Antibody design against a Chloroflexota polymerase nucleotidyl transferase domain-containing protein

Target sequence, possibly one domain of the protein: MNLPSHLTPSERNSLEQALREVTARFPEEIRFMALFGSKARGDFGPDSDIDLLIIREGDDWQTRHAIRDPIYDANIEYTVMISPWVIGWERFQRLLSWQPGLFATLCRDAIELWRRPGTDSPLGLPESATTA

Starting antibody Fv: VH: QVQLTESGPGLVAPSQSLSITCTVSGFSRTFPLDHWVRQPPGKGLEWLVVINYFGDSKYNSALKSRLSISKDNSKSQVFLKMNSLQTDDTAMYYCARNHAMDYWGQGTTLTVSS VL: DIELTQSPATLSVTPGDSVSLSCRASQSVGDLLHWYQQKSHESPRLLIKYVDMLQSGIPSRFSGSGSGTDFTLSINSVETEDFGMYFCQQIESPPYTFGGGTKLEIK

Co-folded model of the target and the binder:
């Protein structure tokens, strides 16, 4: 897991805890987790959230809330603001098919935090290298 | 490694229909958007149509009345049909993949001649 | 439809020269603009996606710039393998149109 050096210790610890808890509780449900937005780019302000993309297999309301619970627990424990975007894999693909601007932004900015073994990157970037 | 291969009839008479197939080998699970693009001899590229994994499509409006795209995900094939062929439909027909078309087939030549 | 106008139509150069190819859109396409190279009797090859993102395997002498309506492909120190056709493409809205192309040829 590669977290940007500009994150505070509280921000780093809260993300590490949220990632551990979400992947431990939902090992087959979670497909991909990534940091995006201003905290990924490094152009954040003092009020910026930690934007966390979570791509999962299903899309039901009840499981979505259950996935968010450990993230909100980490927010309270570390006094940070992780803002989770939890979305099913099929809905993500349908959304991005006709939103090339959003897809391009994610491809430029996102930092992969976790990917379920045996799955491809939903953003098409290799884990170890950026093409220039 | 994703590879695309077009196959089609080569030579077709005017007023007939074209059916060409793009066969995709290898796997990329990220956003398989498949396009058809054509290029008349000595001319530029003309975008025709795109289809996503789920069968949703968008057409070049100038050609929409004559074009149909479909796919069979179980065979990794994308199909283009074009009706009412005329001599100015003579071109190289390519399939390509993704938002930025980073994978292209070798193309298949269609000649429309009596 | 969004029209893309490429200029010049033909660019005659000697290997080692540096060149810039222009692509102008009839309305804003943001950064949703790609560049392709096509050599004689070959399929197009993606060089640069989203204005300035160089594809893996493409030499660093290629670069892209611009936004909105005006875009440039630059080749620093042209090599003999660079001669061919260059096309821009927008993907802001269907139809995902290509420009008319610029032919880069040996002087």
């Amino acid at each position: 897991m590669n977290l940007p050096s500009h994150l505070t210790p509280s921000e780093r610890n809260s993300l590490e805890q949220a990632l551990r808890e979400v992947t431990a509780r939902f090992p087959e449900e979670i497909r991909f987790m990534a940091l995006f937005g201003s905290k990924a780019r490094g152009d954040f302000g003092p009020d910026s959230d930690i934007d966390l993309l979570i791509i999962r297999e299903g899309d039901d309301w009840q499981t979505r809330h259950a996935i968010r619970d450990p993230i909100y627990d980490a927010n309270i424990e570390y006094t940070v603001m992780i803002s989770p975007w939890v979305i099913g894999w099929e809905r993500f693909q349908r959304l991005l098919s006709w939103q090339p601007g959003l897809f391009a932004t994610l491809c430029r900015d996102a930092i992969e935090l976790w990917r379920r073994p045996g799955t491809d990157s939903p953003l098409g970037l290799p884990e170890s290298a950026t093409t220039a | 490694q994703v590879q695309l291969t077009e196959s089609g009839p080569g030579l077709v008479a005017p007023s007939q229909s074209l059916s060409i197939t793009c066969t995709v080998s290898g796997f990329s699970r990220t956003f398989p958007l498949d396009h058809w693009v054509r290029q008349p001899p000595g001319k530029g590229l003309e975008w025709l149509v795109v289809i996503n994994y789920f069968g949703d499509s968008k057409y070049n409006s100038a050609l929409k009345s004559r074009l149909s795209i479909s796919k069979d995900n179980s065979k990794s094939q994308v199909f283009l049909k074009m009706n009412s062929l005329q001599t100015d439909d003579t071109a190289m027909y390519y399939c390509a993949r993704n938002h930025a078309m980073d994978y292209w087939g070798q193309g298949t030549t269609l000649t429309v001649s009596s | 439809d969004i029209e893309l106008t490429q200029s010049p139509a033909t660019l005659s150069v000697t290997p080692g020269d540096s060149v810039s190819l222009s692509c102008r859109a009839s309305q804003s396409v943001g950064d949703l603009l790609h560049w392709y190279q096509q050599k004689s009797h070959e399929s197009p090859r993606l060089l640069i996606k989203y204005v300035d993102m160089l594809q893996s395997g493409i030499p660093s002498r290629f670069s892209g710039s611009g936004s909105g309506t005006d875009f440039t492909l630059s080749i620093n120190s042209v090599e003999t393998e660079d001669f061919g056709m260059y096309f821009c493409q927008q993907i802001e809205s269907p139809p995902y149109t290509f420009g008319g192309g610029t032919k880069l040829e040996i002087k």

The site was a mostly helical surface spanning the target's Trp89 to Arg108, with nearby loop residues. The heavy chain covered Gln93, Arg94, Leu96, Ser97, Trp98 and Phe103, while the light chain met Pro100, Gly101, Ala104 and Arg108. Heavy and light residues are prefixed H: and L:, target residues have no prefix, and numbering is sequential along each chain. All structures and outcomes were computed, not measured by experiment.

Round 1 made H:Lys58→Arg in CDR-H2, where the lysine lay against Trp98. Predicted affinity stayed about level, and the change was not kept. Arginine met the same ring, as might be expected of another long, positive side chain.

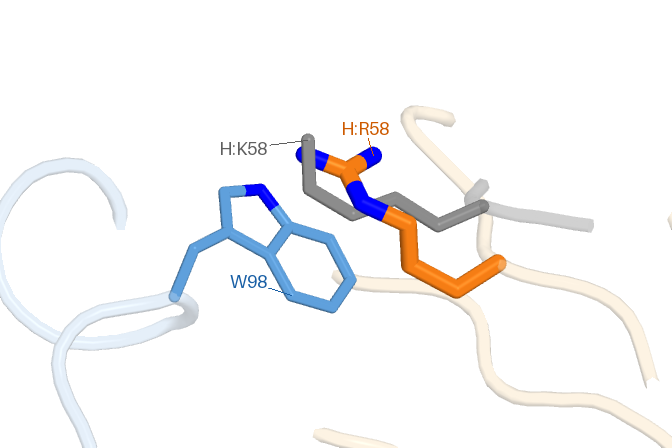
H:Lys58→Arg beside Trp98, with the old side chain gray, the new one orange and target residues blue. Throughout, dashed lines are the polar contacts of just the one model drawn; the description keeps to bonds found in a majority of the models.

Round 2 combined H:Asp56→Arg/L:Asp31→Thr/L:Met53→Leu. The heavy-chain aspartate formed a salt bridge with Arg94 and touched Trp98, the light-chain aspartate paired with Arg108, and the methionine rested against Arg108. The variant was predicted to bind far worse than the starting design and could not be placed reliably. Removing both acids, and setting a positive charge opposite Arg94, probably spoiled the charge match.

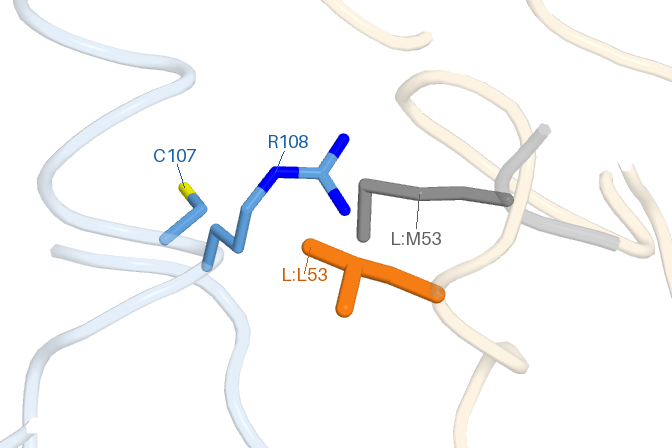
L:Met53→Leu with Cys107 and Arg108.

Round 3 tried H:Phe31→Tyr/H:Phe54→Val/H:His99→Gln. H:Phe31 contacted Gln93, Leu96 and Phe103, and H:Phe54 covered Glu90, Gln93 and Arg94. H:His99, in CDR-H3, hydrogen-bonded to the Leu96 backbone and touched Ser97, Pro100 and Phe103. Predicted affinity fell. The antibody shifted, and H:Asn52 lost its hydrogen bond to Ser97. Glutamine preserved the histidine's partners, but tyrosine left Leu96 and Phe103 for Glu90 and Gln93, and valine reached only Arg94. Reduced nonpolar packing may explain the decline.

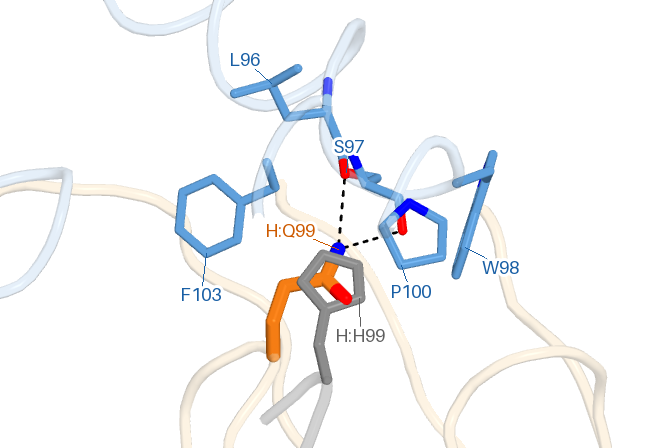
H:His99→Gln with Leu96, Ser97, Trp98, Pro100 and Phe103.

In round 4 the changes were H:Phe31→Val/H:Asn52→His/L:Leu54→Phe. H:Phe31 sat against Gln93, Leu96 and Phe103, H:Asn52 bonded to Ser97 and touched Trp98, and L:Leu54 had no lasting contact. Predicted affinity dropped steeply, leaving no trustworthy model of the complex. Valine may be too short for the hydrophobic patch, or histidine too bulky beside Ser97.

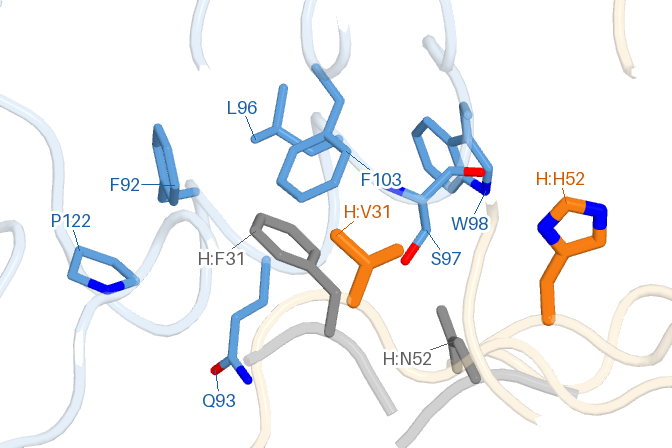
H:Phe31→Val/H:Asn52→His near Gln93, Leu96, Ser97, Trp98 and Phe103.

Round 5 introduced H:Pro32→Phe/H:Phe54→Met/H:His99→Leu. The proline only grazed Gln93, the phenylalanine spanned Glu90, Gln93 and Arg94, and the histidine bonded to the Leu96 backbone. This variant was predicted to bind much worse, with its position on the target uncertain. Leucine's side chain cannot form that hydrogen bond, which is one possible cause among the three changes.

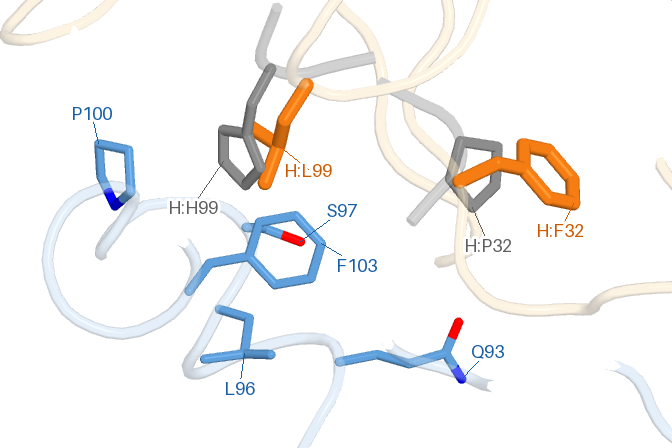
H:Pro32→Phe/H:His99→Leu with Gln93, Leu96, Ser97, Pro100 and Phe103.

Round 6 tested L:Leu32→His alone, replacing a CDR-L1 residue that rested on Pro100 and Gly101. Predicted affinity fell sharply, and no dependable binding mode emerged. Proline and glycine offer a close, largely nonpolar surface that a rigid polar ring probably fits poorly.

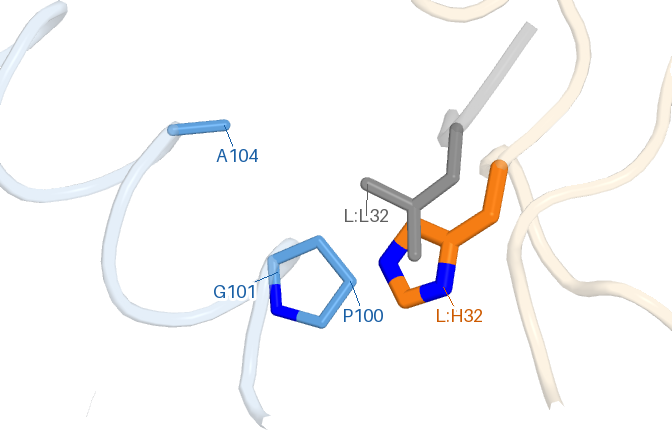
L:Leu32→His facing Pro100, Gly101 and Ala104.

Round 7 made L:Leu32→Phe at the same contact with Pro100 and Gly101. It too was predicted to bind far worse and lacked a reliable placement. Since phenylalanine is nonpolar, the two results suggest that this position needs leucine's branched shape as well as its hydrophobicity.

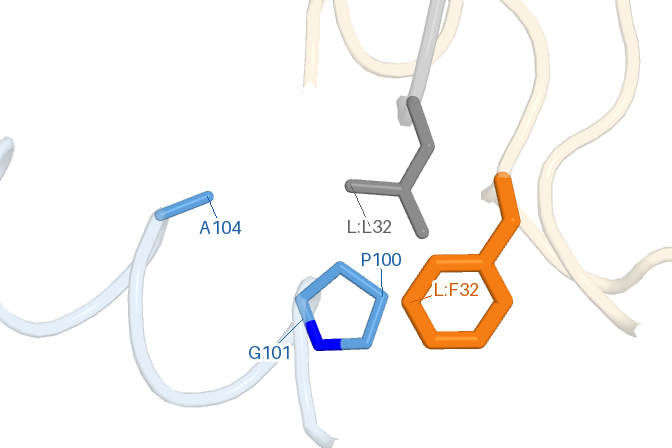
L:Leu32→Phe facing Pro100, Gly101 and Ala104.

Round 8 changed L:Leu54→Val, at a CDR-L2 position with no persistent target contact. Predicted affinity was essentially unchanged, and leucine stayed. Valine also lay outside the interface, which likely explains the indifference.

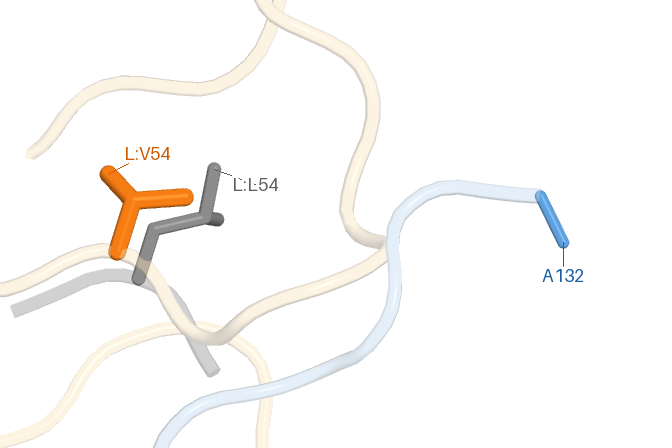
L:Leu54→Val with Ala132.

Round 9 made H:Asp56→Glu, where the aspartate paired with Arg94 and touched Trp98. The variant was predicted to bind better and became the best design so far. Glutamate retained both interactions and added a hydrogen bond to Trp98. Its extra methylene probably let the carboxylate reach the indole NH while still serving the arginine.

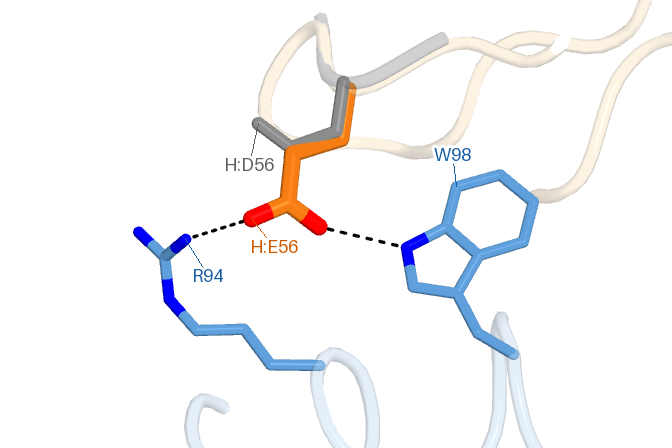
H:Asp56→Glu with Arg94 and Trp98.

Round 10 added H:Pro32→Tyr/L:Gln55→Glu/L:Pro94→Leu. H:Pro32 brushed Gln93, and the other two had no steady partner on the target. Predicted affinity rose over that of the round 9 design, and all three were carried forward. None of the new side chains held a target contact, so contacts do not explain the gain. Replacing prolines may have let the loops settle differently.

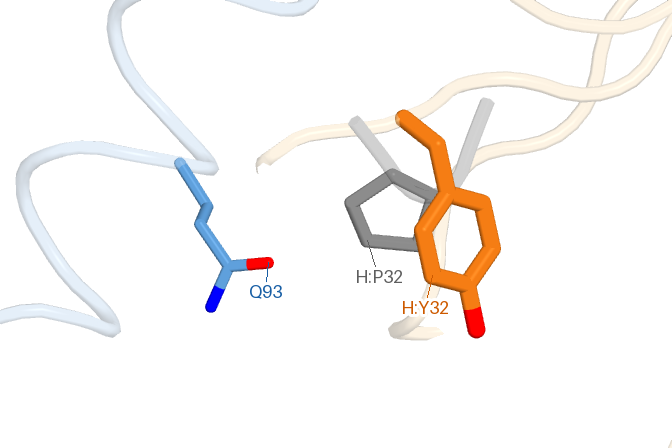
H:Pro32→Tyr near Gln93.

Round 11 tried H:Phe27→Pro/H:Thr30→Asn/H:Ser57→Arg. In the best design so far, H:Thr30 hydrogen-bonded to the backbone of Ser121, Pro122 and Gly124, while H:Phe27 was marginally in touch with Asp120 and H:Ser57 with Trp98. The variant was predicted to bind worse and was set aside. Asparagine leaned on Trp89 without those bonds, proline made no stable contact, and arginine only skimmed Trp98. Losing the hold on the target's loop was a plausible cost, though proline may also have distorted CDR-H1.

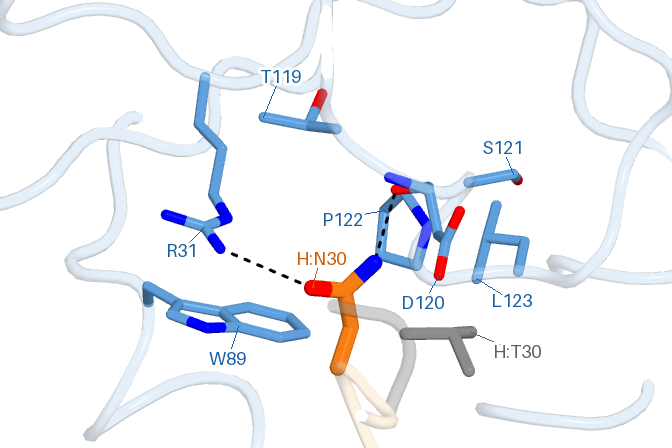
H:Thr30→Asn with Trp89 and the loop from Thr119 to Leu123.

Round 12 combined H:Arg29→Gln/H:Phe54→Arg/H:His99→Leu. H:Arg29 grazed Trp89 and Asp120, H:Phe54 covered Glu90, Gln93 and Arg94, and H:His99 bonded to the Leu96 backbone beside Pro100 and Phe103. Predicted affinity plunged, and the complex could not be modelled with confidence. As in round 5, leucine removed a side-chain hydrogen bond donor, but the new arginine could also have repelled Arg94.

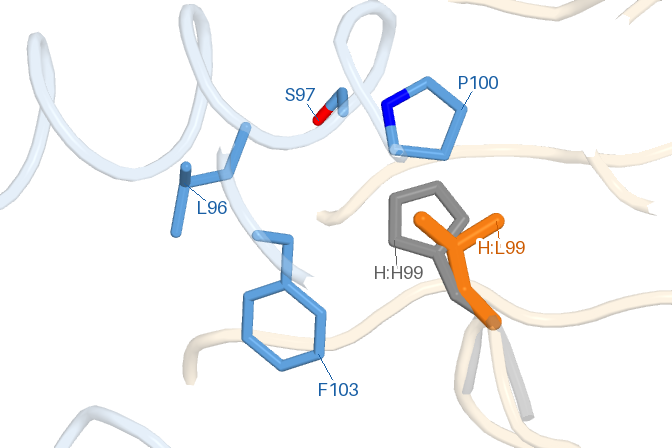
H:His99→Leu laid onto the earlier design's pose, with Leu96, Ser97, Pro100 and Phe103.

Round 13 made H:Phe31→Val/L:Leu32→Tyr/L:Tyr50→Val. By then H:Phe31 touched Trp89, Gln93, Leu96, Ser97 and Phe103, and its backbone bonded to that of Pro122. L:Leu32 covered Pro100 and Gly101, while L:Tyr50 met Ala104 and made a backbone hydrogen bond with Arg108. The result was predicted to bind far worse. H:Val31 reached only Trp89 and Gln93, L:Tyr32 only Gly101, and L:Val50 only Ala104. The salt bridges from L:Asp31 and L:Asp52 to Arg108 also vanished, suggesting that both chains had loosened their grip.

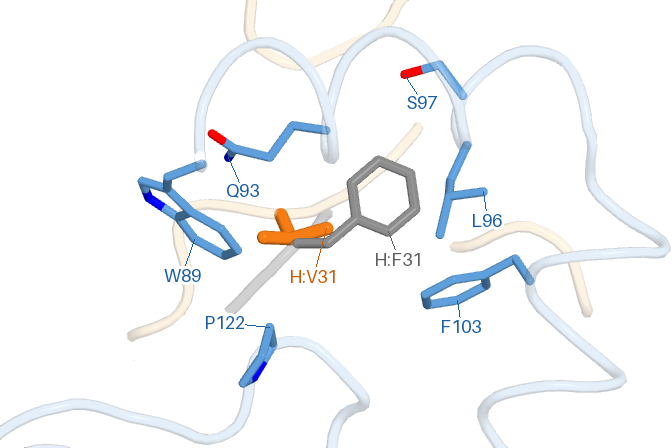
H:Phe31→Val with Trp89, Gln93, Leu96, Ser97, Phe103 and Pro122.

Round 14 reversed a charge with H:Lys58→Asp, where lysine bordered Trp98. Predicted affinity hardly moved, so lysine remained. Aspartate still touched the ring, and with round 1 this suggests that charge matters little here.

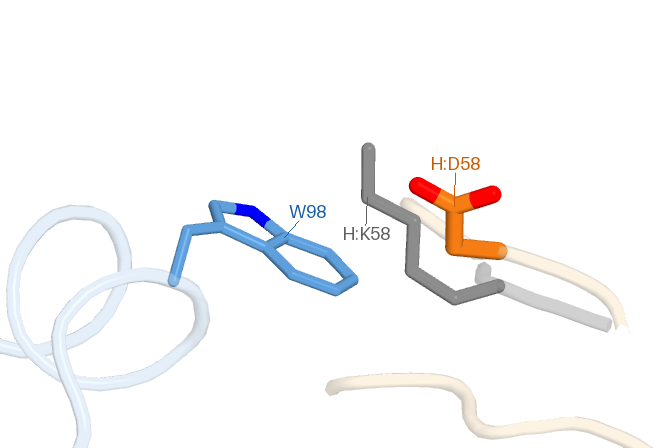
H:Lys58→Asp beside Trp98.

Round 15 introduced H:Thr30→Ser/H:Tyr53→Thr/H:Phe54→Leu. The threonine bonded to the backbone of Ser121, Pro122 and Gly124, the tyrosine had no regular contact, and the phenylalanine lay across Glu90, Gln93 and Arg94. Predicted to bind better than the round 10 design, this became the best design so far. H:Ser30 touched Trp89 and exchanged the old hydrogen bonds for ones to Asp120, and H:Thr53 gained one to Gln93. H:Leu54 kept the phenylalanine's partners, while H:Glu56 now also rested against Arg94. The small hydroxyl side chains probably suited these polar neighbours, though no change was tested alone.

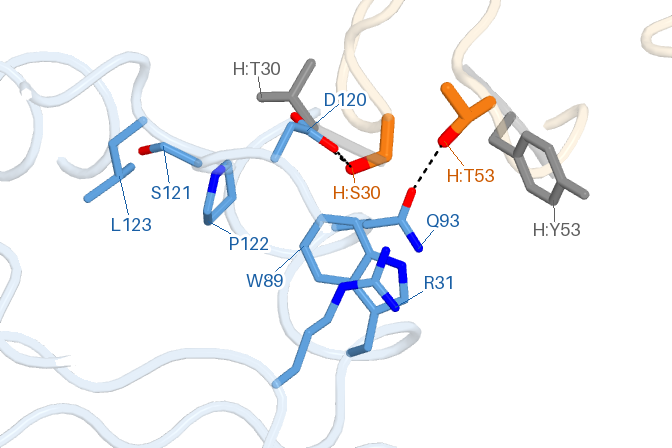
H:Thr30→Ser/H:Tyr53→Thr with Trp89, Gln93, Asp120, Ser121 and Pro122.

Round 16 tried H:Phe31→Leu/H:Lys58→Arg/H:Asn98→Gly. H:Phe31 contacted Trp89, Gln93, Leu96, Ser97 and Phe103, H:Lys58 touched Trp98, and H:Asn98 had no stable target contact. Predicted affinity fell, and the changes were dropped. Leucine no longer reached Trp89 or Ser97, H:Ser30 lost its bonds to Asp120, and H:His99 lost its packing against Ser97. Arginine still met Trp98 and had been neutral in round 1, so the smaller leucine or a glycine-loosened CDR-H3 was the likelier cause.

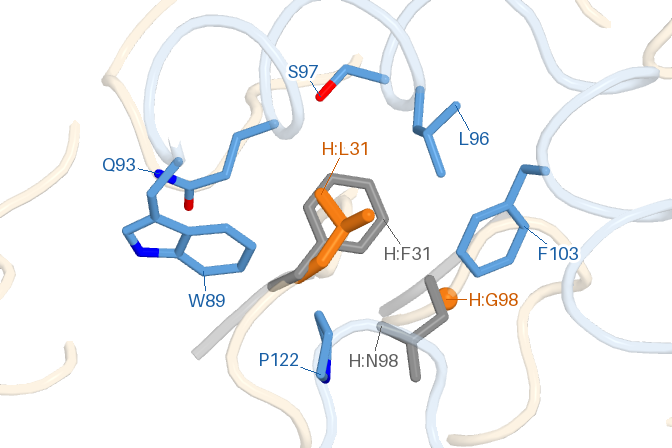
H:Phe31→Leu/H:Asn98→Gly with Trp89, Gln93, Leu96, Ser97 and Phe103.

The best design overall came from round 15, carrying H:Thr30→Ser/H:Pro32→Tyr/H:Tyr53→Thr/H:Phe54→Leu/H:Asp56→Glu/L:Gln55→Glu/L:Pro94→Leu. It was predicted to bind far better than the starting design, with a confidently modelled interface.

Final antibody Fv: VH: QVQLTESGPGLVAPSQSLSITCTVSGFSRSFYLDHWVRQPPGKGLEWLVVINTLGESKYNSALKSRLSISKDNSKSQVFLKMNSLQTDDTAMYYCARNHAMDYWGQGTTLTVSS VL: DIELTQSPATLSVTPGDSVSLSCRASQSVGDLLHWYQQKSHESPRLLIKYVDMLESGIPSRFSGSGSGTDFTLSINSVETEDFGMYFCQQIESLPYTFGGGTKLEIK

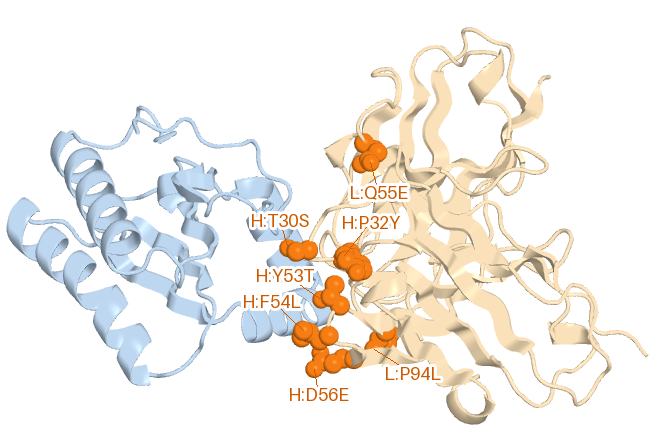
The final complex, with the target pale blue, the binder pale orange and side chains that differ from the start as orange spheres.

For this target, the predictions favor nonpolar contacts in the centre and acids facing the flanking arginines. The clearest preferences, each isolated by single changes, are glutamate at H:56 to engage Arg94 and Trp98, and leucine at L:32 against Pro100 and Gly101. They also favor keeping H:Phe31 against Leu96 and Phe103, H:His99 bonded to the Leu96 backbone, H:Asn52 at Ser97, and L:Asp31 and L:Tyr50 at Arg108, although these were only varied in combination. Small hydroxyl residues at H:30 and H:53, reaching Asp120 and Gln93, did well together with leucine at H:54. H:58 tolerated either charge, and L:54 accepted valine.

The predictions argue most directly against aromatic rings at L:32. With less certainty, they also disfavor smaller side chains or tyrosine at H:31, leucine at H:99, positive charges near Arg94, and loss of the acidic partners of Arg108.